Minibinder design against an MGMT family protein

The binder covers a surface with a hydrophobic, largely helical center, bordered by strands and loops rich in lysine and arginine. The target is an MGMT family protein from Pseudomonadota, possibly a single domain of it.

Target sequence: MRNRQSWADRLAQSTPRVIKPIPEKMAKRLGPGSMVVPSPADVDAVIRTVGKRKLVTAREIGASLARRYKTTVCCTVTTGICAWITAHAAHEAELLGKPRITPYWRVLKPGGEINGKYPGGLAGIRKRLEEEGHVIVRQGKRLVVKDFEKKLAVI

Starting binder, 66 residues: QKFTKKEIKKALEKGEKKAKKPVSKDTFEEILEQVIDFALPELESEFDSEEELEELFEFVFKNFDF

Predicted complex (target, then binder):
Amino acid sequence: MRNRQSWADRLAQSTPRVIKPIPEKMAKRLGPGSMVVPSPADVDAVIRTVGKRKLVTAREIGASLARRYKTTVCCTVTTGICAWITAHAAHEAELLGKPRITPYWRVLKPGGEINGKYPGGLAGIRKRLEEEGHVIVRQGKRLVVKDFEKKLAVI
Amino acid sequence: QKFTKKEIKKALEKGEKKAKKPVSKDTFEEILEQVIDFALPELESEFDSEEELEELFEFVFKNFDF
Repeated sequence: MRNRQSWADRLAQSTPRVIKPIPEKMAKRLGPGSMVVPSPADVDAVIRTVGKRKLVTAREIGASLARRYKTTVCCTVTTGICAWITAHAAHEAELLGKPRITPYWRVLKPGGEINGKYPGGLAGIRKRLEEEGHVIVRQGKRLVVKDFEKKLAVI
Repeated sequence: QKFTKKEIKKALEKGEKKAKKPVSKDTFEEILEQVIDFALPELESEFDSEEELEELFEFVFKNFDF
């Protein structure tokens, strides 16, 4: 491991935002356009705008970034990785006593499922969401936020 | 389900190889988990073939530093 593997370093200094044409095969089906590959800082900034009692998924984050940078789409794969980096950086900041950490527990998986891969795991994420008034229900093996669509942030 | 986990993993491997930017086994597995857990429904709605996935993954490896 390189010495510069802190989550704060990954958040601040990893990959700059990239805007490029939609890959050729994808463009044949979707038409020509552009794709933004966000930086971790870009995704962190979007998540920071998600207020108490509000929620987002990759779709809302990606749509927000595509609008901001005037691209056709946002890369969902890198959005997810950036959100994961943001969650760990926020946890690191919390351990250091920093106020107003990025509210990563408000970022849900598709279908409103809570993300147990984030700091605190399923129990920790559930606790934070319940403290904000959300109801968590079981849907098969998944824990989902009840009525999550009604609580999606406008960003 | 349009894509199985095996199909996604194979496309990811091919994208990594074509981009010539290899990652550690642990990083590769984390990327695969993020694709499955976070991105998959959007990928299934946006892509019609494994070749489109492979192309997207090559693009990701070329343009994002893990």

The binder makes contact through its second and third helices, the loop between them and its C-terminal tail. All structures and binding outcomes here are computational predictions, not measurements. Each variant carries swaps in the binder and is compared with the template, the best design up to that point.

1. Glu42→Gln/Phe57→Tyr. Glu42, in helix 2, forms a salt bridge with target Arg59 and packs against Thr76; Phe57, in helix 3, only grazes target Val77. Predicted affinity falls sharply. Gln42 hydrogen-bonds to Thr76 but loses the bridge, while Tyr57 stays peripheral. The missing charge is a plausible cause, though the tyrosine may contribute.

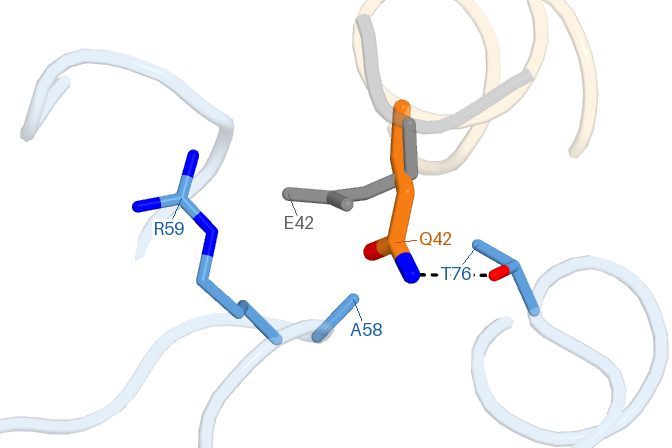
Glu42→Gln beside target Ala58, Arg59 and Thr76, with the old side chain gray, the new one orange and target residues blue. Dashes in these pictures mark polar contacts in a single prediction; the description keeps to bonds found in a majority of the models.

2. Asp37→Lys/Glu42→Gly. These helix 2 acids pair with target bases, Asp37 with Lys109 and Lys117, and Glu42 with Arg59. The variant ranks far lower. Neither new residue holds a steady contact. Lysine probably faces repulsion from the target's lysines, and glycine offers Arg59 no side chain at all.

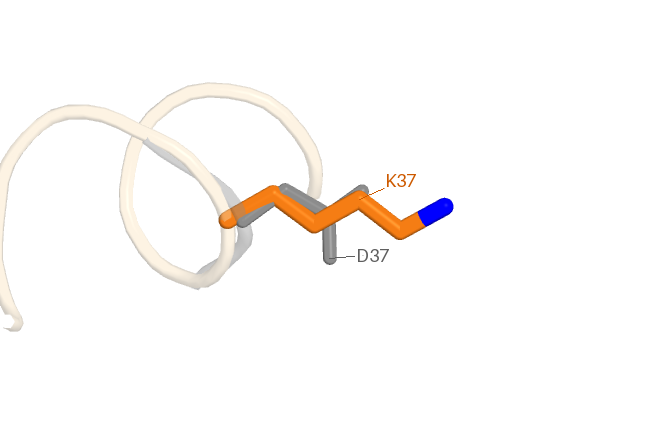
Asp37→Lys, with the old binder laid onto the new pose and no target residue near enough to draw.

3. Phe38→Asn/Phe64→His. Phe38, in helix 2, lies against target Ala58, Thr79, Gly80 and Val107; Phe64, in the tail, covers target Val37, Pro40, Thr78, Ile81 and Cys82. This pair comes out behind in the prediction. Asn38 keeps only Gly80 and His64 only Thr78, suggesting that polar side chains fill these largely nonpolar sites poorly.

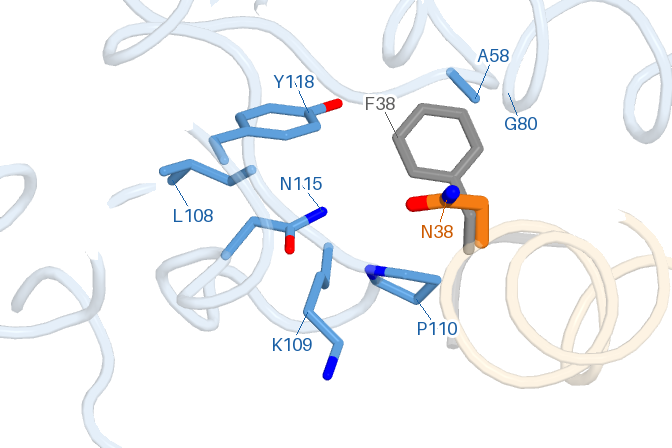
Phe38→Asn among target Ala58, Gly80, Lys109 and Tyr118.

4. Phe38→Tyr/Glu42→Asn. The old residues occupy the site around target Gly80 and bridge to target Arg59, respectively. Predicted affinity falls steeply. No reliable pose emerges, so the contacts cannot explain the result, although losing the acid at 42 fits the earlier variants.

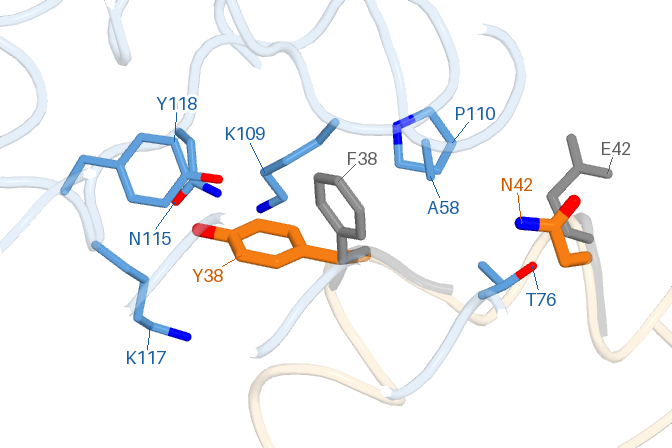
Phe38→Tyr/Glu42→Asn laid onto the template's pose, near target Ala58, Thr76 and Lys109.

5. Asp48→Glu/Phe66→Gln. Asp48, in the connecting loop, brushes target Arg29; terminal Phe66 packs on target Ile81 and makes a backbone hydrogen bond with Arg10. The design ranks lower. Glu48 now rests against Arg29, but Gln66 trades its predecessor's contacts for target Ile85. Losing the aromatic ring may outweigh any gain in the loop.

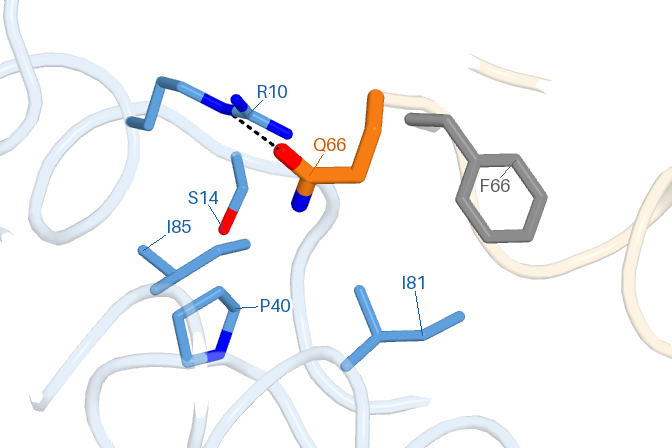
Phe66→Gln near target Arg10, Ile81 and Ile85.

6. Glu42→Tyr/Glu46→Lys. Glu42 pairs with target Arg59, and Glu46, at the end of helix 2, has a backbone hydrogen bond with target Arg29. The variant comes out far behind in the prediction. The binder shifts and both interactions disappear, leaving Tyr42 on target Thr76 and Lys46 on Leu30. Removing acids and adding a base probably suits this positive rim badly.

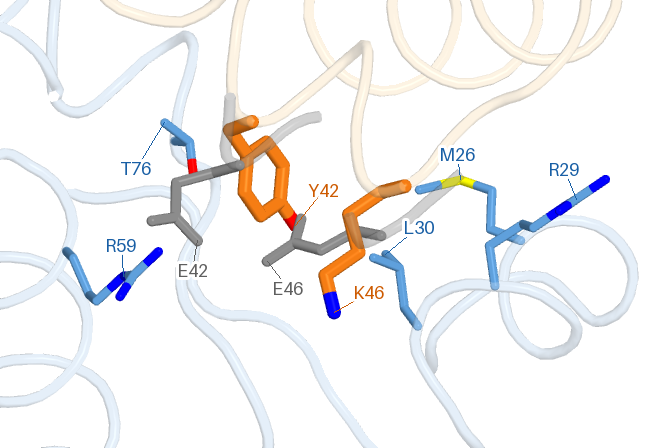
Glu42→Tyr/Glu46→Lys with target Arg29, Leu30, Arg59 and Thr76.

7. Glu30→Tyr/Asp37→Trp. In helix 2, Glu30 leans on target Trp84 and Asp37 bridges target Lys109 and Lys117. Predicted affinity falls a long way. The complex cannot be placed with confidence, so lost charge pairing and added bulk remain untested explanations.

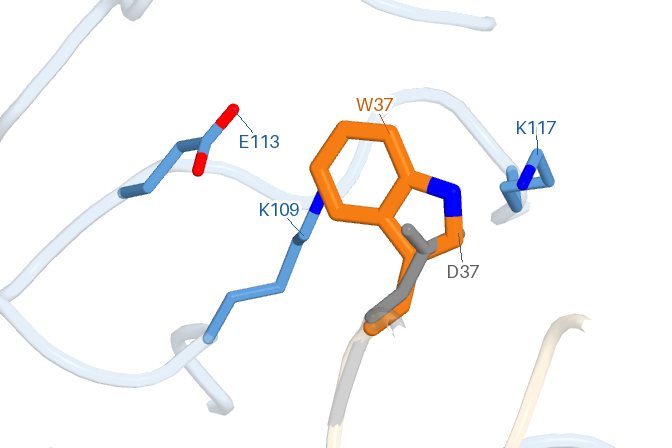
Asp37→Trp laid onto the template's pose, beside target Lys109, Glu113 and Lys117.

8. Phe38→Ile/Glu52→Gln. Phe38 sits by target Gly80 and Val107, while Glu52, in helix 3, forms a salt bridge with target Arg29. The variant ranks higher and becomes the template, carrying both swaps forward. Ile38 packs on target Lys109, and Gln52 packs on target Lys25 and hydrogen-bonds to its backbone. Arg29 finds new binder partners, a salt bridge with Asp48 and a backbone hydrogen bond with Ser45. This rearrangement may explain the gain, but neither swap is tested alone.

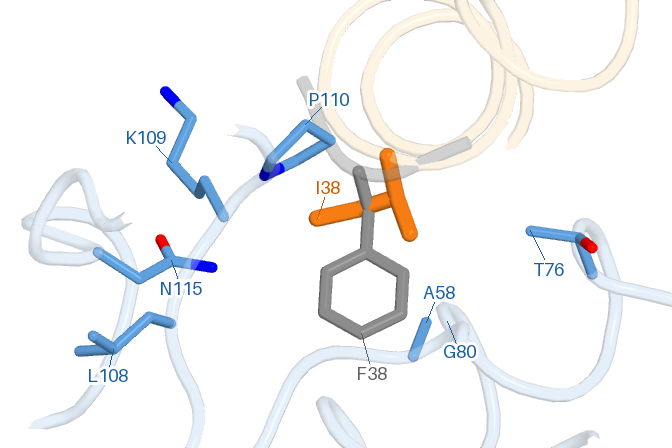
Phe38→Ile near target Ala58, Gly80 and Lys109.

9. Ile8→Val/Glu46→Leu. Ile8, in helix 1, has no lasting target contact; Glu46 touches target Leu30 and hydrogen-bonds with Arg29. Predicted affinity falls markedly. Val8 stays off the interface and Leu46 keeps only Leu30. Binder Glu42 also loses its bridge to target Arg59, and Ser45 and Gln52 lose their hydrogen bonds. These wider losses may matter more than the leucine itself.

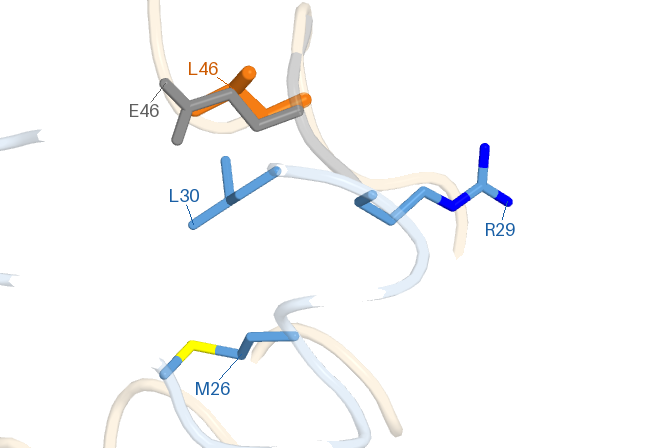
Glu46→Leu beside target Met26, Arg29 and Leu30.

10. Ile38→Met/Phe47→Leu. Ile38 contacts target Lys109, and Phe47, in the connecting loop, contacts target Met26. Predicted affinity rises, and this variant is the new template. Met38 reaches target Gly80 as well as Lys109, Leu47 retains Met26, and binder Asp48 now packs against target Arg29. Flexible methionine may fit its site better and the smaller leucine may let the loop settle, though their shares cannot be separated.

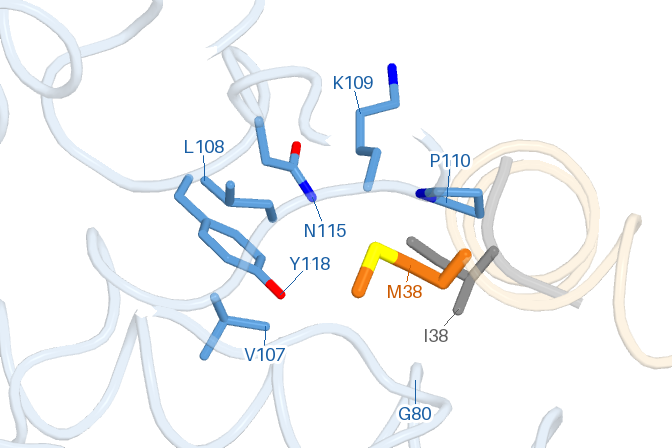
Ile38→Met among target Gly80, Val107, Lys109 and Tyr118.

11. Glu46→Leu/Leu56→Phe. Glu46 now touches target Met26, Leu30 and Arg29; Leu56, in helix 3, rests on target Met35. The result ranks much lower. Leu46 loses the Arg29 hydrogen bond. Phe56 adds target Met26, Cys75 and Val77, but binder Val60 leaves Val77 and Thr78, and binder Asn63 loses a hydrogen bond to target Lys20. The larger ring may prop helix 3 away from the surface.

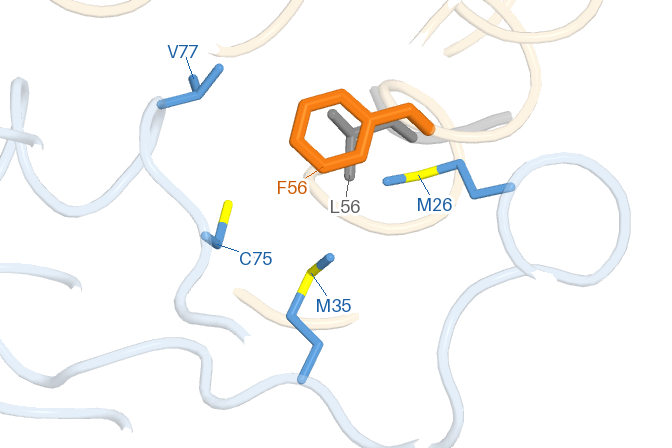
Leu56→Phe with target Met26, Met35, Cys75 and Val77.

12. Met38→Ala/Asp65→Glu. Met38 spans target Gly80 and Lys109, and Asp65, in the tail, packs against and hydrogen-bonds to target Thr15. The prediction puts this variant well behind. Both new residues lack stable contacts, and the binder moves, taking helix 2 off target Val77 and Ile81. Alanine is probably too short to anchor that helix, although Glu65 may share responsibility.

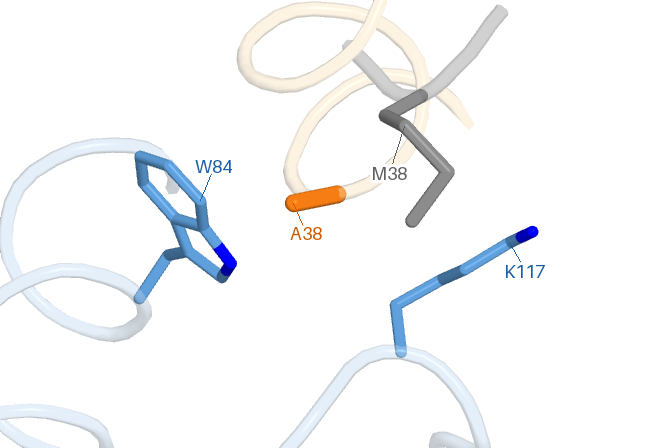
Met38→Ala, with the old binder laid onto the new pose, near target Trp84 and Lys117.

13. Glu55→His/Phe64→Gln. Glu55, in helix 3, hydrogen-bonds to the backbone of target Glu24, Lys25 and Met26; Phe64 fills the site between target Val37 and Ile81. Predicted affinity falls heavily. His55 touches target Pro23 and Lys25 without those bonds, and Gln64 retains only target Thr78. A carboxylate is well suited to accepting bonds from backbone amides, so a polar anchor and a hydrophobic one are probably lost together.

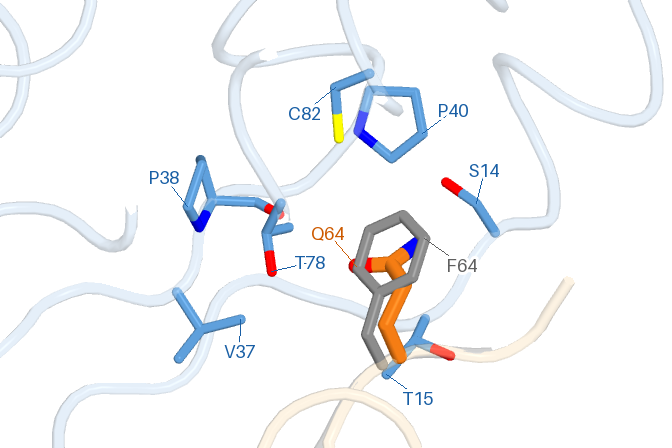
Phe64→Gln near target Val37, Pro40, Thr78 and Cys82.

14. Glu46→Leu/Asp65→Lys. Glu46 lies by target Met26, Arg29 and Leu30, and Asp65 hydrogen-bonds to target Thr15. Predicted affinity is essentially unchanged, and the template stays. Leu46 keeps Leu30 and the backbone bond with Arg29, Lys65 still touches Thr15, and binder Glu30 gains a salt bridge to target Arg10. Neither replaced acid appears indispensable, though the new bridge may offset a loss.

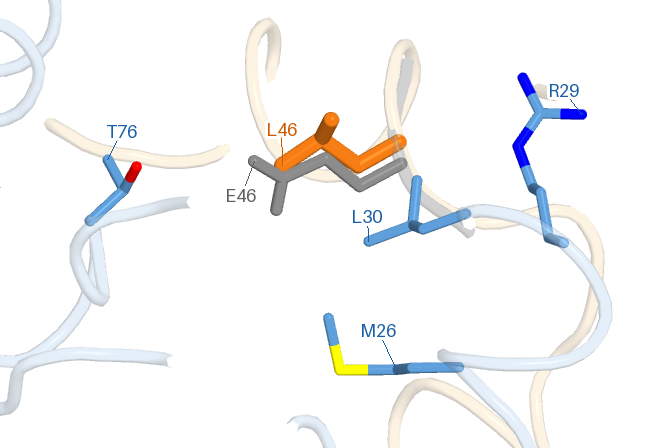
Glu46→Leu with target Met26, Arg29, Leu30 and Thr76.

15. Leu47→Arg/Phe64→Trp. Leu47 packs on target Met26, and Phe64 on the patch around target Pro40 and Ile81. This variant ranks far below the template. Arg47 keeps Met26, and Trp64 adds target Thr15, Ile85 and a hydrogen bond to the Pro38 backbone. However, binder Asn63 and Phe66 lose their hydrogen bonds to target Lys20 and Arg10. Tryptophan may crowd the tail, and arginine may be unwelcome near target Arg29.

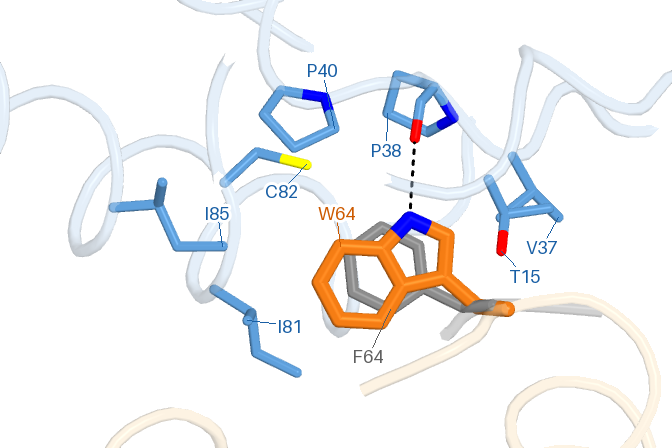
Phe64→Trp among target Thr15, Pro38, Pro40, Ile81 and Ile85.

16. Gln1→Ser/Glu46→Leu. N-terminal Gln1 makes no steady contact, while Glu46 sits against target Met26, Arg29 and Leu30. Predicted affinity falls substantially. Ser1 remains free, but Leu46 turns up at target Arg10 and Ile85, suggesting a different placement of the binder. Since variant 14 tolerates the same leucine, the cause is unclear.

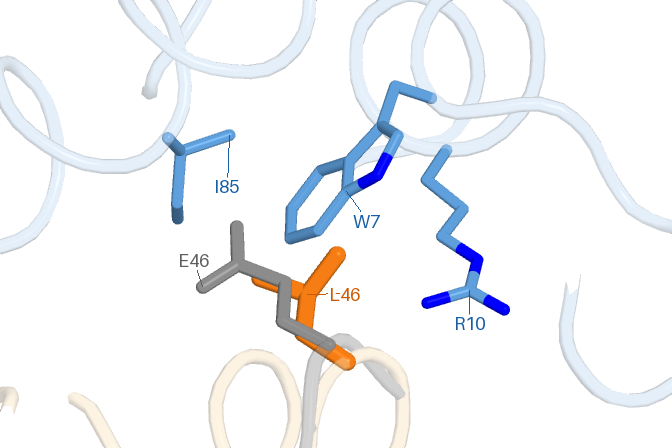
Glu46→Leu, with the old binder laid onto the new pose, near target Trp7, Arg10 and Ile85.

17. Ala39→Met/Leu47→Gln. Ala39, in helix 2, lies against target Thr76 and Val77, and Leu47 against target Met26. The pair comes out far behind in the prediction. With no trustworthy pose, any reason is tentative: methionine may not fit where alanine does, and glutamine weakens a nonpolar contact.

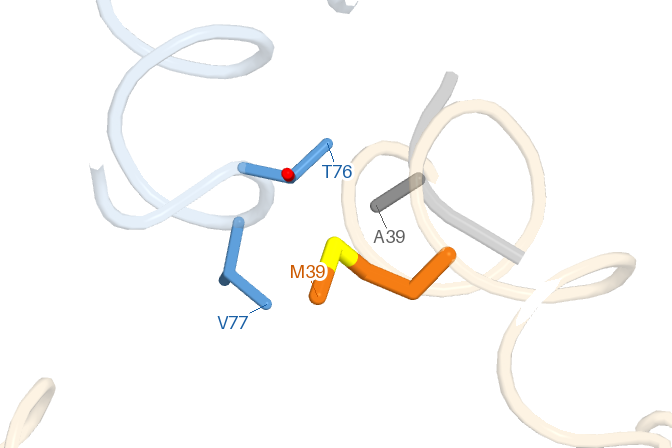
Ala39→Met laid onto the template's pose, against target Thr76 and Val77.

18. Met38→Tyr/Leu47→Phe. Met38 touches target Gly80 and Lys109, and Leu47 touches target Met26. The variant ranks much lower. Tyr38 adds hydrogen bonds to target Asn115 and Tyr118, and Phe47 adds target Leu30, yet binder Leu43 and Asp48 stop packing on target Val77 and Arg29. The rings may gain their contacts at their neighbors' expense.

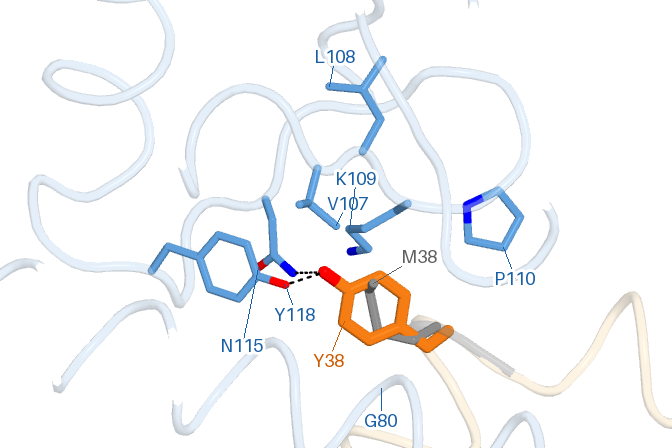
Met38→Tyr near target Gly80, Lys109, Asn115 and Tyr118.

19. Phe57→Tyr/Phe66→Gln. Phe57 skims target Val77, while Phe66 packs on target Ile81 and hydrogen-bonds with Arg10. Predicted affinity falls sharply. Tyr57 remains marginal, and Gln66 only brushes target Arg10, Ser14 and Ile85. A loosened tail probably contributes, as in variant 5; the contacts do not show what the tyrosine does.

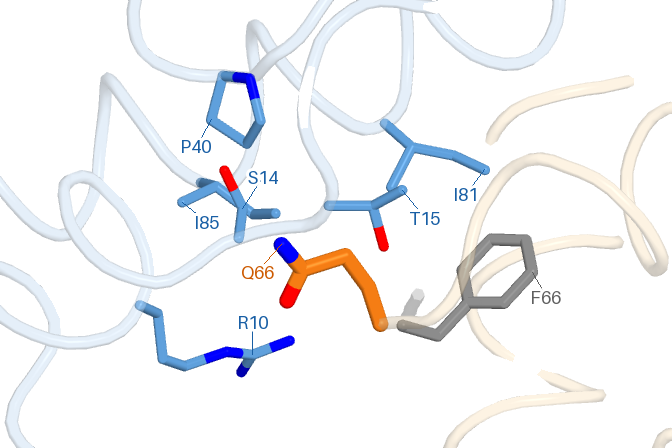
Phe66→Gln beside target Arg10, Ser14, Ile81 and Ile85.

The best design is variant 10, which differs from the start by Phe38→Met/Phe47→Leu/Glu52→Gln. It ranks higher than the starting binder, and its interface is predicted with confidence.

Final sequence: QKFTKKEIKKALEKGEKKAKKPVSKDTFEEILEQVIDMALPELESELDSEEQLEELFEFVFKNFDF

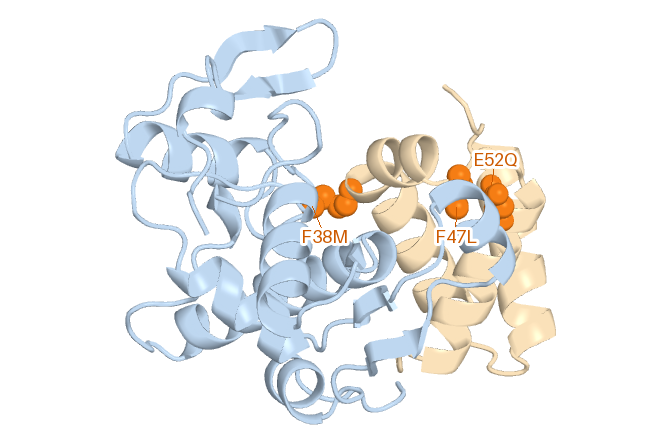
The final complex, with the target pale blue, the binder pale orange and side chains that differ from the start as orange spheres.

For this target, the predictions favor a closely fitted hydrophobic center. Binder Ile31, Val35, small Ala39, Leu43 and Val60 cover target Val77, Ile81 and their neighbors, while Leu56 and Phe59 lie on target Met35. Binder position 38 does best with a medium-sized nonpolar side chain such as methionine, 47 with leucine, and 64 and 66 with phenylalanine. Around the rim, the predictions favor binder acids facing target bases: Glu33 and Asp37 toward Lys117, Asp37 also toward Lys109, Glu42 toward Arg59 and Asp48 toward Arg29. Binder Gln52 and Glu55 supply hydrogen bonds to the target backbone around Lys25.

Because swaps come in pairs, these preferences are inferences. The predictions argue against removing the acids at binder positions 37, 42 and 55, and against polar replacements at 38, 47, 64 and 66. Leucine at 46 is at best neutral. Larger rings at 38, 56 and 64 are also best avoided, since they add local contacts while neighboring ones are lost and predicted affinity falls.